Engineer: The target is UPF0102 protein COU78_06110, from an unclassified Candidatus Peregrinibacteria organism, and the binder is a 90-residue minibinder.

Target, possibly a single domain: MRNSSHHLMTGRAGEETAAVYLRSLGYSIYAQNVRVQRDEIDIIAYDPHERVLVFAEVKTRSVQDADFSPELNITSAKKKKLQRSSRYWIAEHAFEGGYRIDVITVVGDDVADHFHAIDIDPVL

Starting binder: MNERAREFLEFLKAIASGDDSVFELVTDPTIARFLRELTRSERKSIGRKALRDFLKAIREADSEEALEDAVDEARAILAELLVRARRRRQ

Folding the sequences together gives this model.
């Protein structure tokens, strides 16, 4: 195995790390890399403790970028896309419970932060 | 005008009119399922709201990507409105 781990960290490796992390919390993973219209949802999971769907965005950062952004670096445009895709998925599957949108940051092979129920303003 | 936006606009007009031809126009199976479960009056009410909001959004869109975003957003909101209306009848 050469140094391809850096490339794996920036994509699917980070999502797999996040999925393993969510399973360790007791969540069920329903789907990964789900296309909804023109958008993509990284992970759809179920939190059995709060009884809600979790739409998780995974952000992979290199070790040298990890010191930079304690605040959630999700643009207004990305928040809007996350909200519309989650709403559509919920409607499509007729889910009647609550939901939340989380952000999981991955540095190296570890989850660095888990931002729970990020603040999403009403759309229009 | 963007082709997606034009097609969606015509679809919303059909919903808002209450014309049963909407069932020949719908291509989204999720929306089709929900429309069939509502009364004509419910479809017209939702359609008029969705149409008004969508017309505003496309008028304010300043790029091709903004038009595409407006369509995606409006479709998601429409699906949500239809599901809510269906649930109130249960």
């Amino acid at each position: 195995m050469r140094n391809s781990s850096h490339h794996l960290m920036t994509g699917r490796a980070g999502e797999e790390t996040a999925a393993v992390y969510l399973r360790s919390l007791g969540y069920s993973i329903y789907a990964q890399n789900v296309r909804v219209q023109r958008d993509e949802i990284d992970i759809i999971a179920y939190d059995p403790h709060e009884r809600v769907l979790v739409f998780a965005e995974v952000k992979t950062r290199s070790v040298q970028d990890a010191d930079f952004s304690p605040e959630l670096n999700i643009t207004s445009a990305k928040k809007k896309k996350l909200q519309r895709s989650s709403r559509y998925w919920i409607a499509e599957h007729a889910f009647e419970g609550g939901y939340r949108i989380d952000v999981i940051t991955v540095v190296g092979d570890d989850v660095a932060d888990h931002f729970h129920a990020i603040d999403i303003d009403p759309v229009l | 005008m963007n082709e997606r936006a034009r097609e969606f606009l015509e679809f919303l007009k059909a919903i808002a009119s209450g014309d049963d031809s909407v069932f020949e126009l719908v291509t989204d199976p999720t929306i089709a399922r929900f429309l069939r479960e509502l009364t004509r009056s419910e479809r017209k009410s939702i359609g008029r709201k969705a149409l008004r909001d969508f017309l505003k959004a496309i008028r304010e869109a300043d790029s091709e990507e903004a038009l595409e975003d407006a369509v995606d957003e409006a479709r998601a909101i429409l699906a949500e409105l239809l599901v809510r209306a269906r649930r109130r009848r249960q």

What is the site like?

Analyst: The target presents a helix carrying basic Lys80, Arg84 and Arg87, then Tyr88, Ala91 and Glu92. Nearby loops supply Gln37, Arg38 and Ala94 to Glu96. The binder meets it mainly through its last helix. All structures and binding effects here, however plausible, are computed rather than measured.

Engineer: Weaker or stronger: the binder with p.Asp69Glu + p.Asp72Thr + p.Arg75Gln + p.Arg87Asn?

Analyst: Far weaker, by prediction, with no reliable pose. Both original aspartates form salt bridges with target Arg38 and Arg84, while the arginines hydrogen-bond to target Gln37 and the Phe95 backbone. No single change can be blamed.

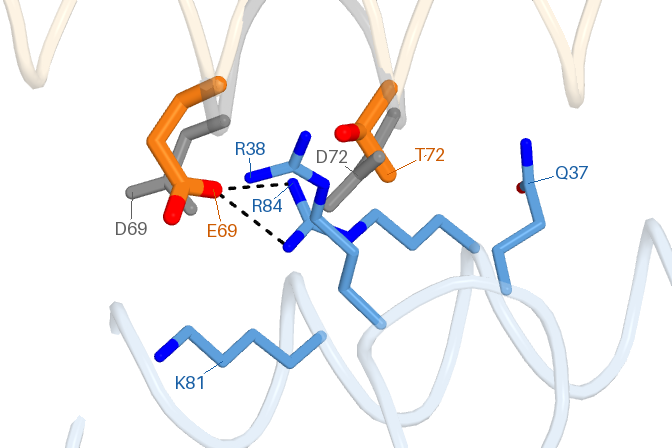
Changes p.Asp72Thr + p.Asp69Glu near target Gln37, Arg38, Lys81 and Arg84, with old side chains gray, new ones orange and target residues blue. Throughout, dashed lines are the polar contacts of just the one model drawn; the description keeps to bonds found in a majority of the models.

Engineer: How does p.Arg75Lys compare in affinity with the incumbent, our best design so far?

Analyst: It is predicted to outperform it, and takes its place. Lysine still rests against target Gln37 but loses arginine's hydrogen bond there and its contact with target Tyr88. The contacts don't explain the gain.

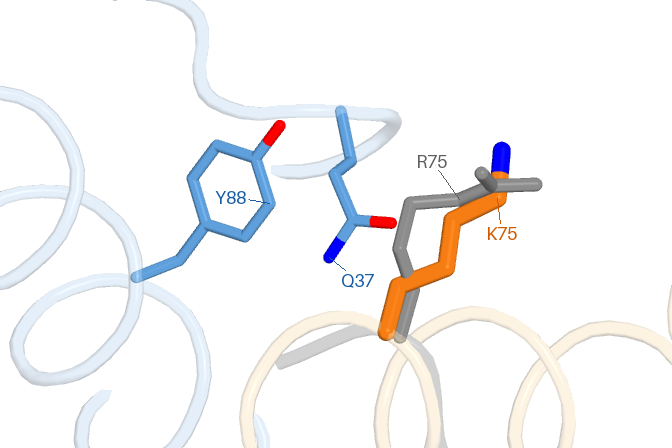
Change p.Arg75Lys beside target Gln37 and Tyr88.

Engineer: How should p.Asp28Asn + p.Glu68Asn + p.Asp69Arg + p.Arg87Leu rank against the incumbent?

Analyst: Far below it in modelled binding, without a dependable pose. The original residues hydrogen-bond to target Tyr88 and pair with target Arg38, Arg84 and Glu96. Placing arginine opposite arginines probably hurts, though this round cannot isolate that.

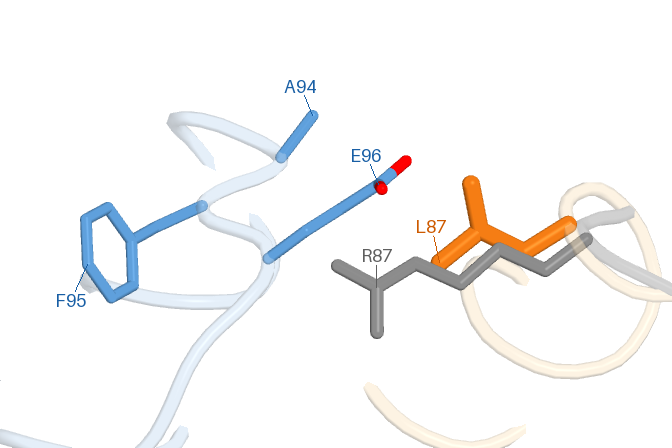
Change p.Arg87Leu, overlaid on the earlier pose, near target Ala94, Phe95 and Glu96.

Engineer: I'm deciding whether to order p.Asp69Leu + p.Asp72Lys + p.Glu73Asp + p.Arg86Glu. Does it bind better or worse?

Analyst: Much worse, the predictions say, and its placement is uncertain. Binder Glu73 lies against target Arg84, and binder Arg86 only grazes target Ala94. The likelier cost is losing both aspartates that bridge target Arg38 and Arg84, one to a positive charge.

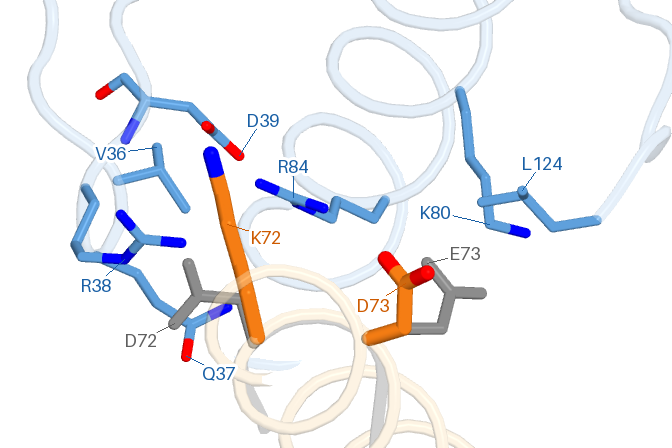
Changes p.Asp72Lys + p.Glu73Asp, overlaid on the earlier pose, near target Arg38, Lys80 and Arg84.

Engineer: Weaker or stronger with p.Lys75Leu?

Analyst: Neither, as modelled, so lysine stays. Leucine keeps the contact with target Gln37 and adds target Tyr88. However, binder Asp72 lets go of target Gln37, and binder Arg33 loses its hydrogen bond to the target's Glu92 backbone. These effects may cancel.

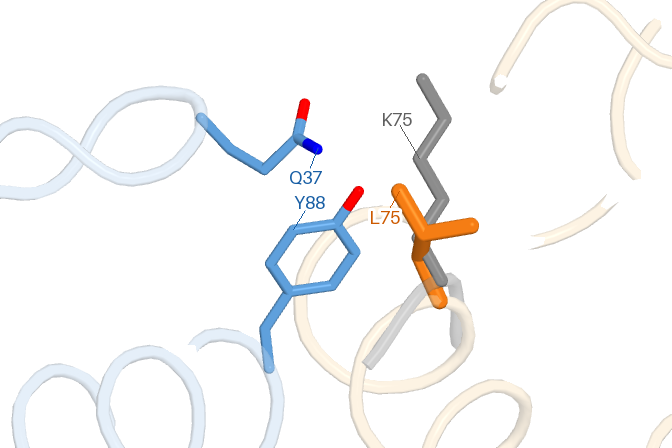
Change p.Lys75Leu beside target Gln37 and Tyr88.

Engineer: How does p.Glu73Lys compare with the incumbent?

Analyst: Its predicted affinity falls far short, and no convincing pose emerges. The glutamate sits against target Arg84, so a lysine there probably meets repulsion.

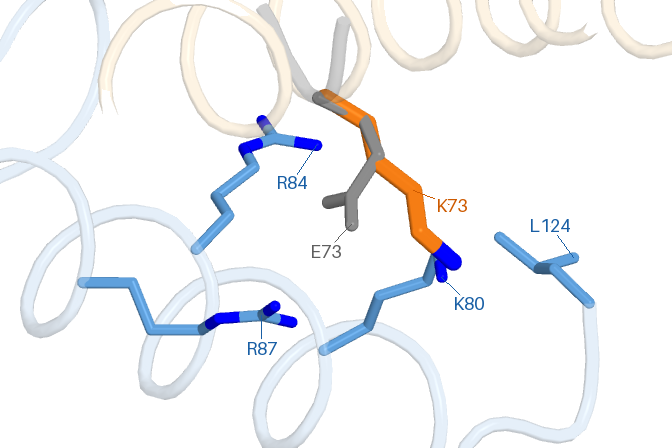
Change p.Glu73Lys, overlaid on the earlier pose, near target Lys80, Arg84 and Arg87.

Engineer: Where should p.Ala76Leu rank?

Analyst: Above the incumbent in computed binding, so it carries forward. Alanine touches target Arg84 and Tyr88, and leucine also reaches target Arg87, plausibly filling space between the ring and the arginines' hydrocarbon stems. Binder Arg4 gains contact with target Arg38, while binder Glu68 loses a backbone hydrogen bond and binder Glu73 loosens from target Arg84.

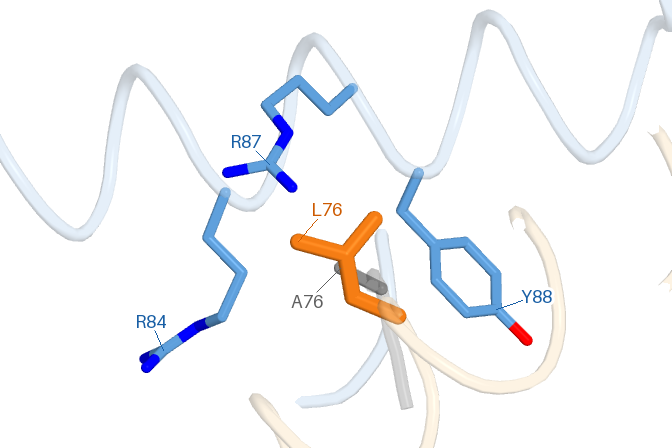
Change p.Ala76Leu among target Arg84, Arg87 and Tyr88.

Engineer: If I order p.Ala79Gly, should I expect better or worse binding?

Analyst: Worse; predicted binding drops sharply, leaving no trustworthy pose. The alanine only brushes target Tyr88 and Ala91, so lost contact seems insufficient to explain this. Glycine's flexibility may destabilize the binder's helix.

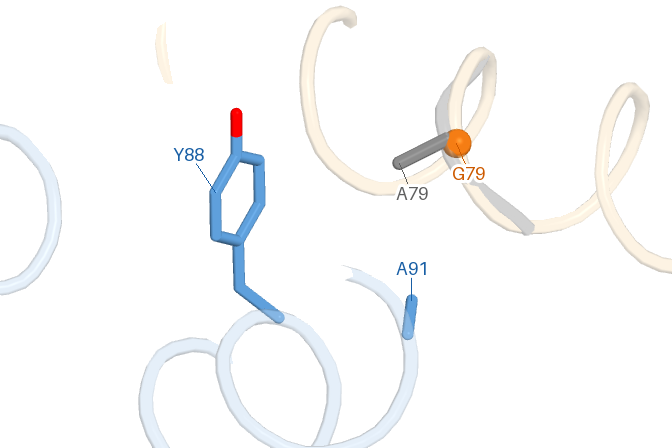
Change p.Ala79Gly, overlaid on the earlier pose, near target Tyr88 and Ala91.

Engineer: Weaker or stronger with p.Glu73Asp alone?

Analyst: Stronger in the prediction, making it the incumbent. Glutamate by now scarcely reaches target Arg84, whereas aspartate forms salt bridges with target Lys80 and Arg84 and touches target Leu124. Binder Asp69 also picks up target Lys80. The shorter side chain apparently positions the charge better, a benefit hidden in the earlier combination.

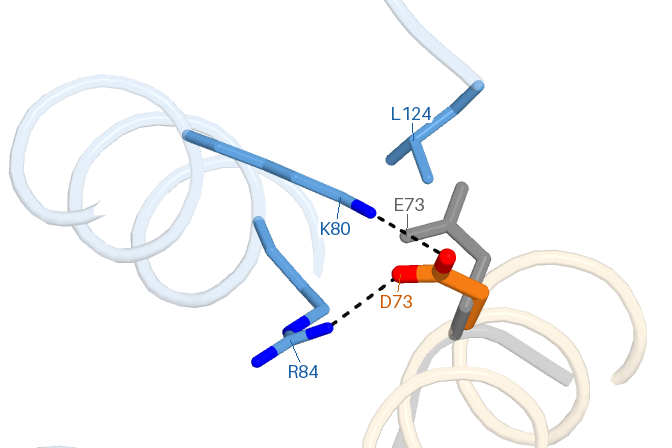
Change p.Glu73Asp near target Lys80, Arg84 and Leu124.

Engineer: How does the affinity of p.Leu76Gly compare?

Analyst: It is expected to fall well short of the incumbent. Glycine gives up leucine's contact with target Tyr88 and hardly meets target Arg84 and Arg87. Binder Asp69 also loses target Lys80. The progression from glycine through alanine to leucine suggests that this position rewards nonpolar bulk.

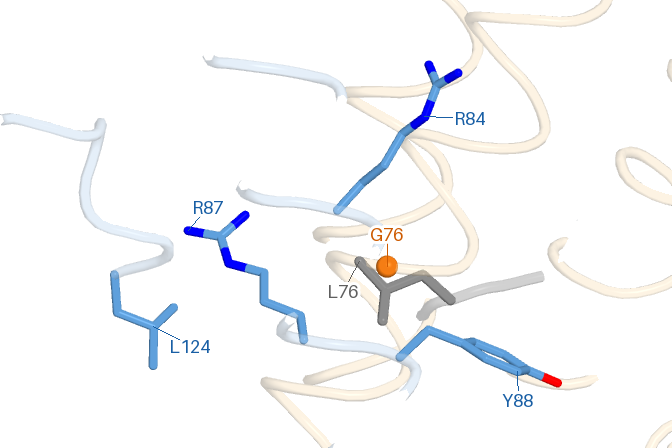
Change p.Leu76Gly among target Arg84, Arg87 and Tyr88.

Engineer: How should p.Glu68Leu be ranked?

Analyst: Level with the incumbent in predicted binding, so it is not adopted here. Leucine lies against target Arg38 as glutamate does, but without the salt bridge. That bridge may be dispensable because binder Glu65, Asp69 and Asp72 pair with the same arginine.

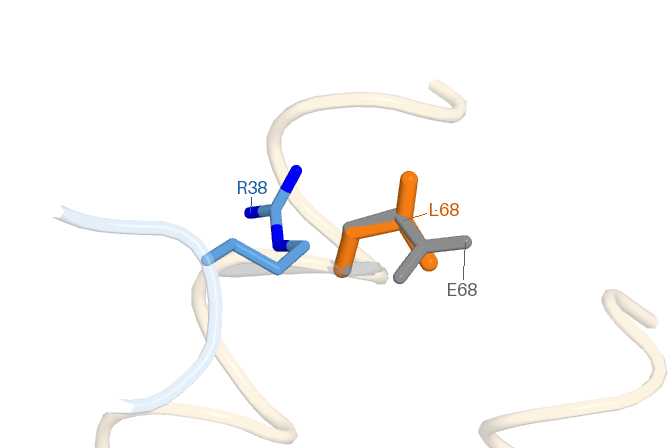
Change p.Glu68Leu beside target Arg38.

Engineer: Would p.Glu80Asn be a better or worse binder to order?

Analyst: Far worse, as computed. The glutamate's salt bridge with target Arg87 disappears, and asparagine makes only glancing contact with target Arg87 and Ala91. The binder's own Arg84 now sits near that target arginine, probably adding repulsion, and binder Arg87 loses its hydrogen bond to the target's Phe95 backbone.

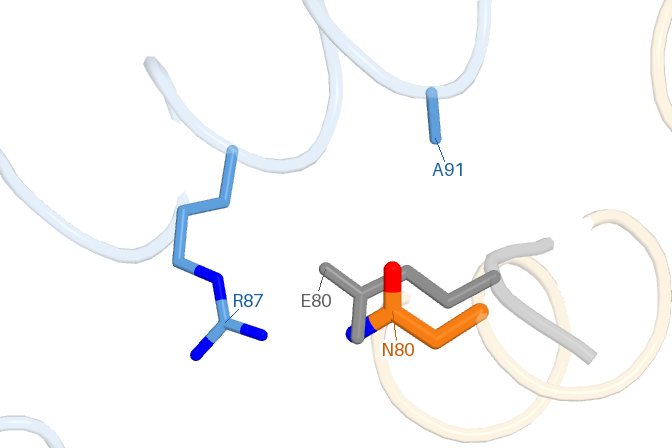
Change p.Glu80Asn near target Arg87 and Ala91.

Engineer: Weaker or stronger with p.Val83Phe?

Analyst: Much weaker, by prediction. Valine nestles against target Ala91, whereas phenylalanine lies on target Ala94 instead, and binder Arg87 again loses its bond to target Phe95. The ring may be too large for valine's place.

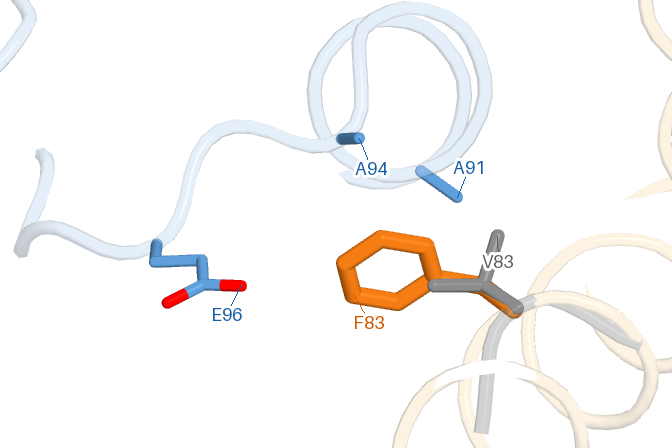
Change p.Val83Phe near target Ala91, Ala94 and Glu96.

Engineer: How does p.Phe11Leu + p.Thr30Ala + p.Glu68Leu + p.Ala79Leu compare with the incumbent?

Analyst: It outperforms it in predicted affinity, and all four changes carry forward. Binder position 11 has no lasting target contact either way, position 30 still touches target Glu92, and position 68 keeps target Arg38 without the salt bridge. Binder Leu79 extends alanine's contact with target Tyr88 to Ala91 and Glu92. That broader packing could contribute, but no variant isolates it.

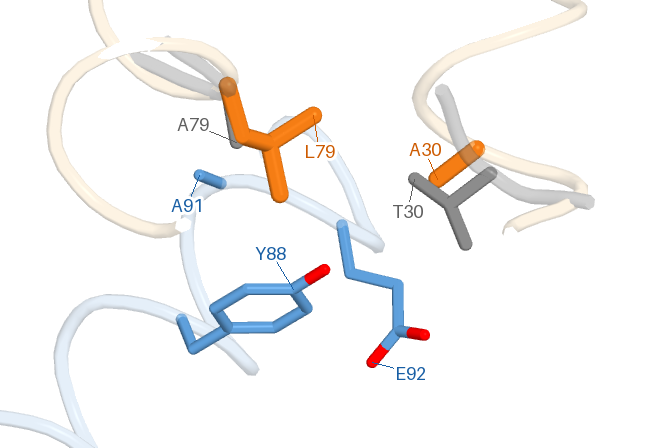
Changes p.Ala79Leu + p.Thr30Ala near target Tyr88, Ala91 and Glu92.

Engineer: Where does p.Asp28Ile + p.Arg33Lys + p.Asp69Tyr + p.Glu80Trp rank?

Analyst: Far below the incumbent in modelled binding, with no credible pose. The original residues hydrogen-bond to target Tyr88 and the Glu92 backbone, and bridge target Arg38, Lys80, Arg84 and Arg87. Trading three acids for bulky neutral residues probably suits this basic surface poorly.

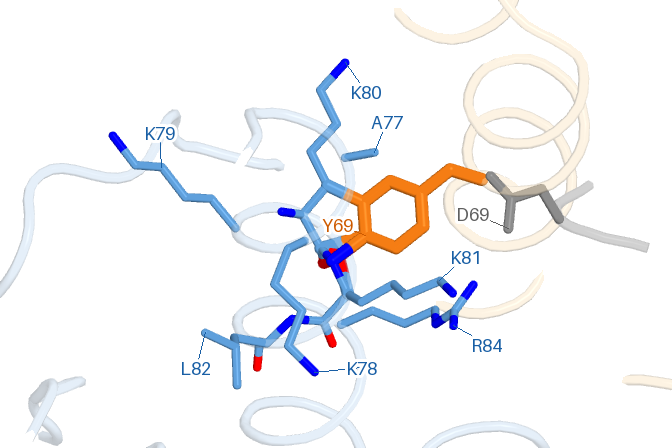
Change p.Asp69Tyr near target Lys80, Lys81 and Arg84.

Engineer: I'm considering ordering p.Thr39Val. Better or worse?

Analyst: Worse; expected binding drops steeply, although neither residue holds a steady target contact. Binder Asp28 loses its hydrogen bond to target Tyr88 and binder Arg4 its packing against target Arg38, while binder Leu68 gains a backbone hydrogen bond there. Threonine's hydroxyl may help shape its binder loop, but the contacts don't establish that.

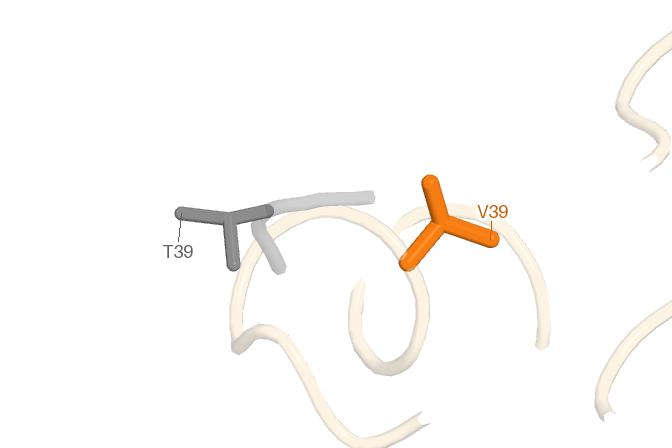
Change p.Thr39Val, with the old binder overlaid on the new pose and no target residue close enough to draw.

Engineer: Weaker or stronger with p.Thr27Asp?

Analyst: Neither, according to the prediction, so the incumbent stands. This binder loop position has no persistent target contact with either residue, which may explain the tolerance.

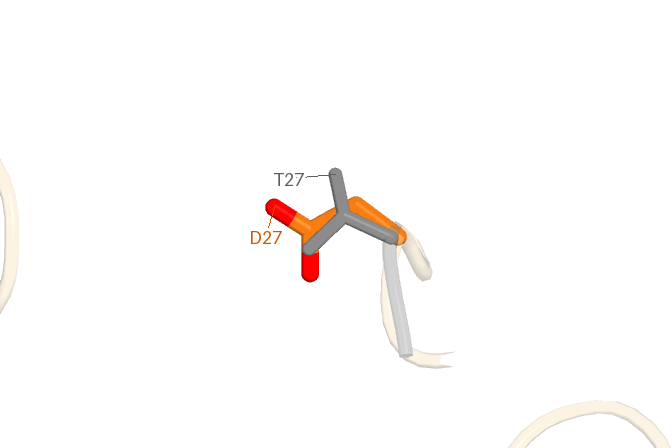
Change p.Thr27Asp, with no target residue close enough to draw.

Engineer: Which design is best overall?

Analyst: The one with p.Phe11Leu + p.Thr30Ala + p.Glu68Leu + p.Glu73Asp + p.Arg75Lys + p.Ala76Leu + p.Ala79Leu. It is predicted to bind far better than the start, with a confidently modelled interface.

Its sequence: MNERAREFLELLKAIASGDDSVFELVTDPAIARFLRELTRSERKSIGRKALRDFLKAIREADSEEALLDAVDDAKLILLELLVRARRRRQ

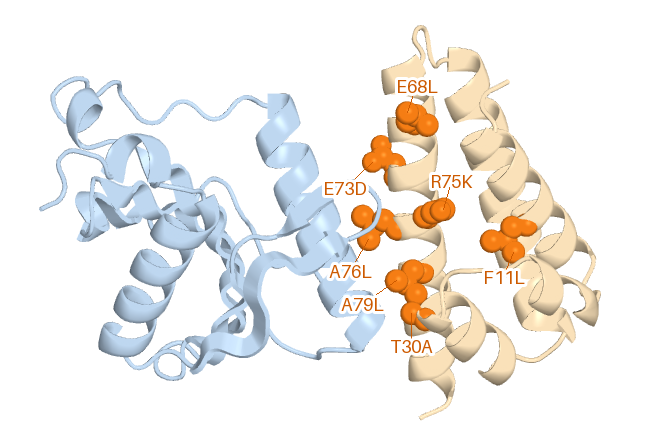
The final complex, with the target pale blue, the binder pale orange and side chains that differ from the start as orange spheres.

Engineer: So what does this target want from a binder?

Analyst: The predictions favor a helix with acids facing the target's basic residues. Binder Asp69, Asp72 and Asp73 together engage target Arg38, Lys80 and Arg84, and binder Glu80 pairs with target Arg87. The evidence is clearest at 73 and 80, since 69 and 72 change only in combinations.

Beside those acids, the predictions favor fitted nonpolar side chains: binder Leu76 and, less certainly, Leu79 against target Tyr88, and the smaller Val83 against target Ala91. Binder 68 accepts glutamate or leucine, and 75 does better with lysine or leucine than with arginine. Binder Asp28, Arg33 and Arg87 add hydrogen bonds, though none is tested alone.

The predictions argue against positive charge at binder 73, losing the acid at 80, glycine at 76 or 79, phenylalanine at 83, and valine in place of Thr39, even though that threonine makes no steady contact with the target.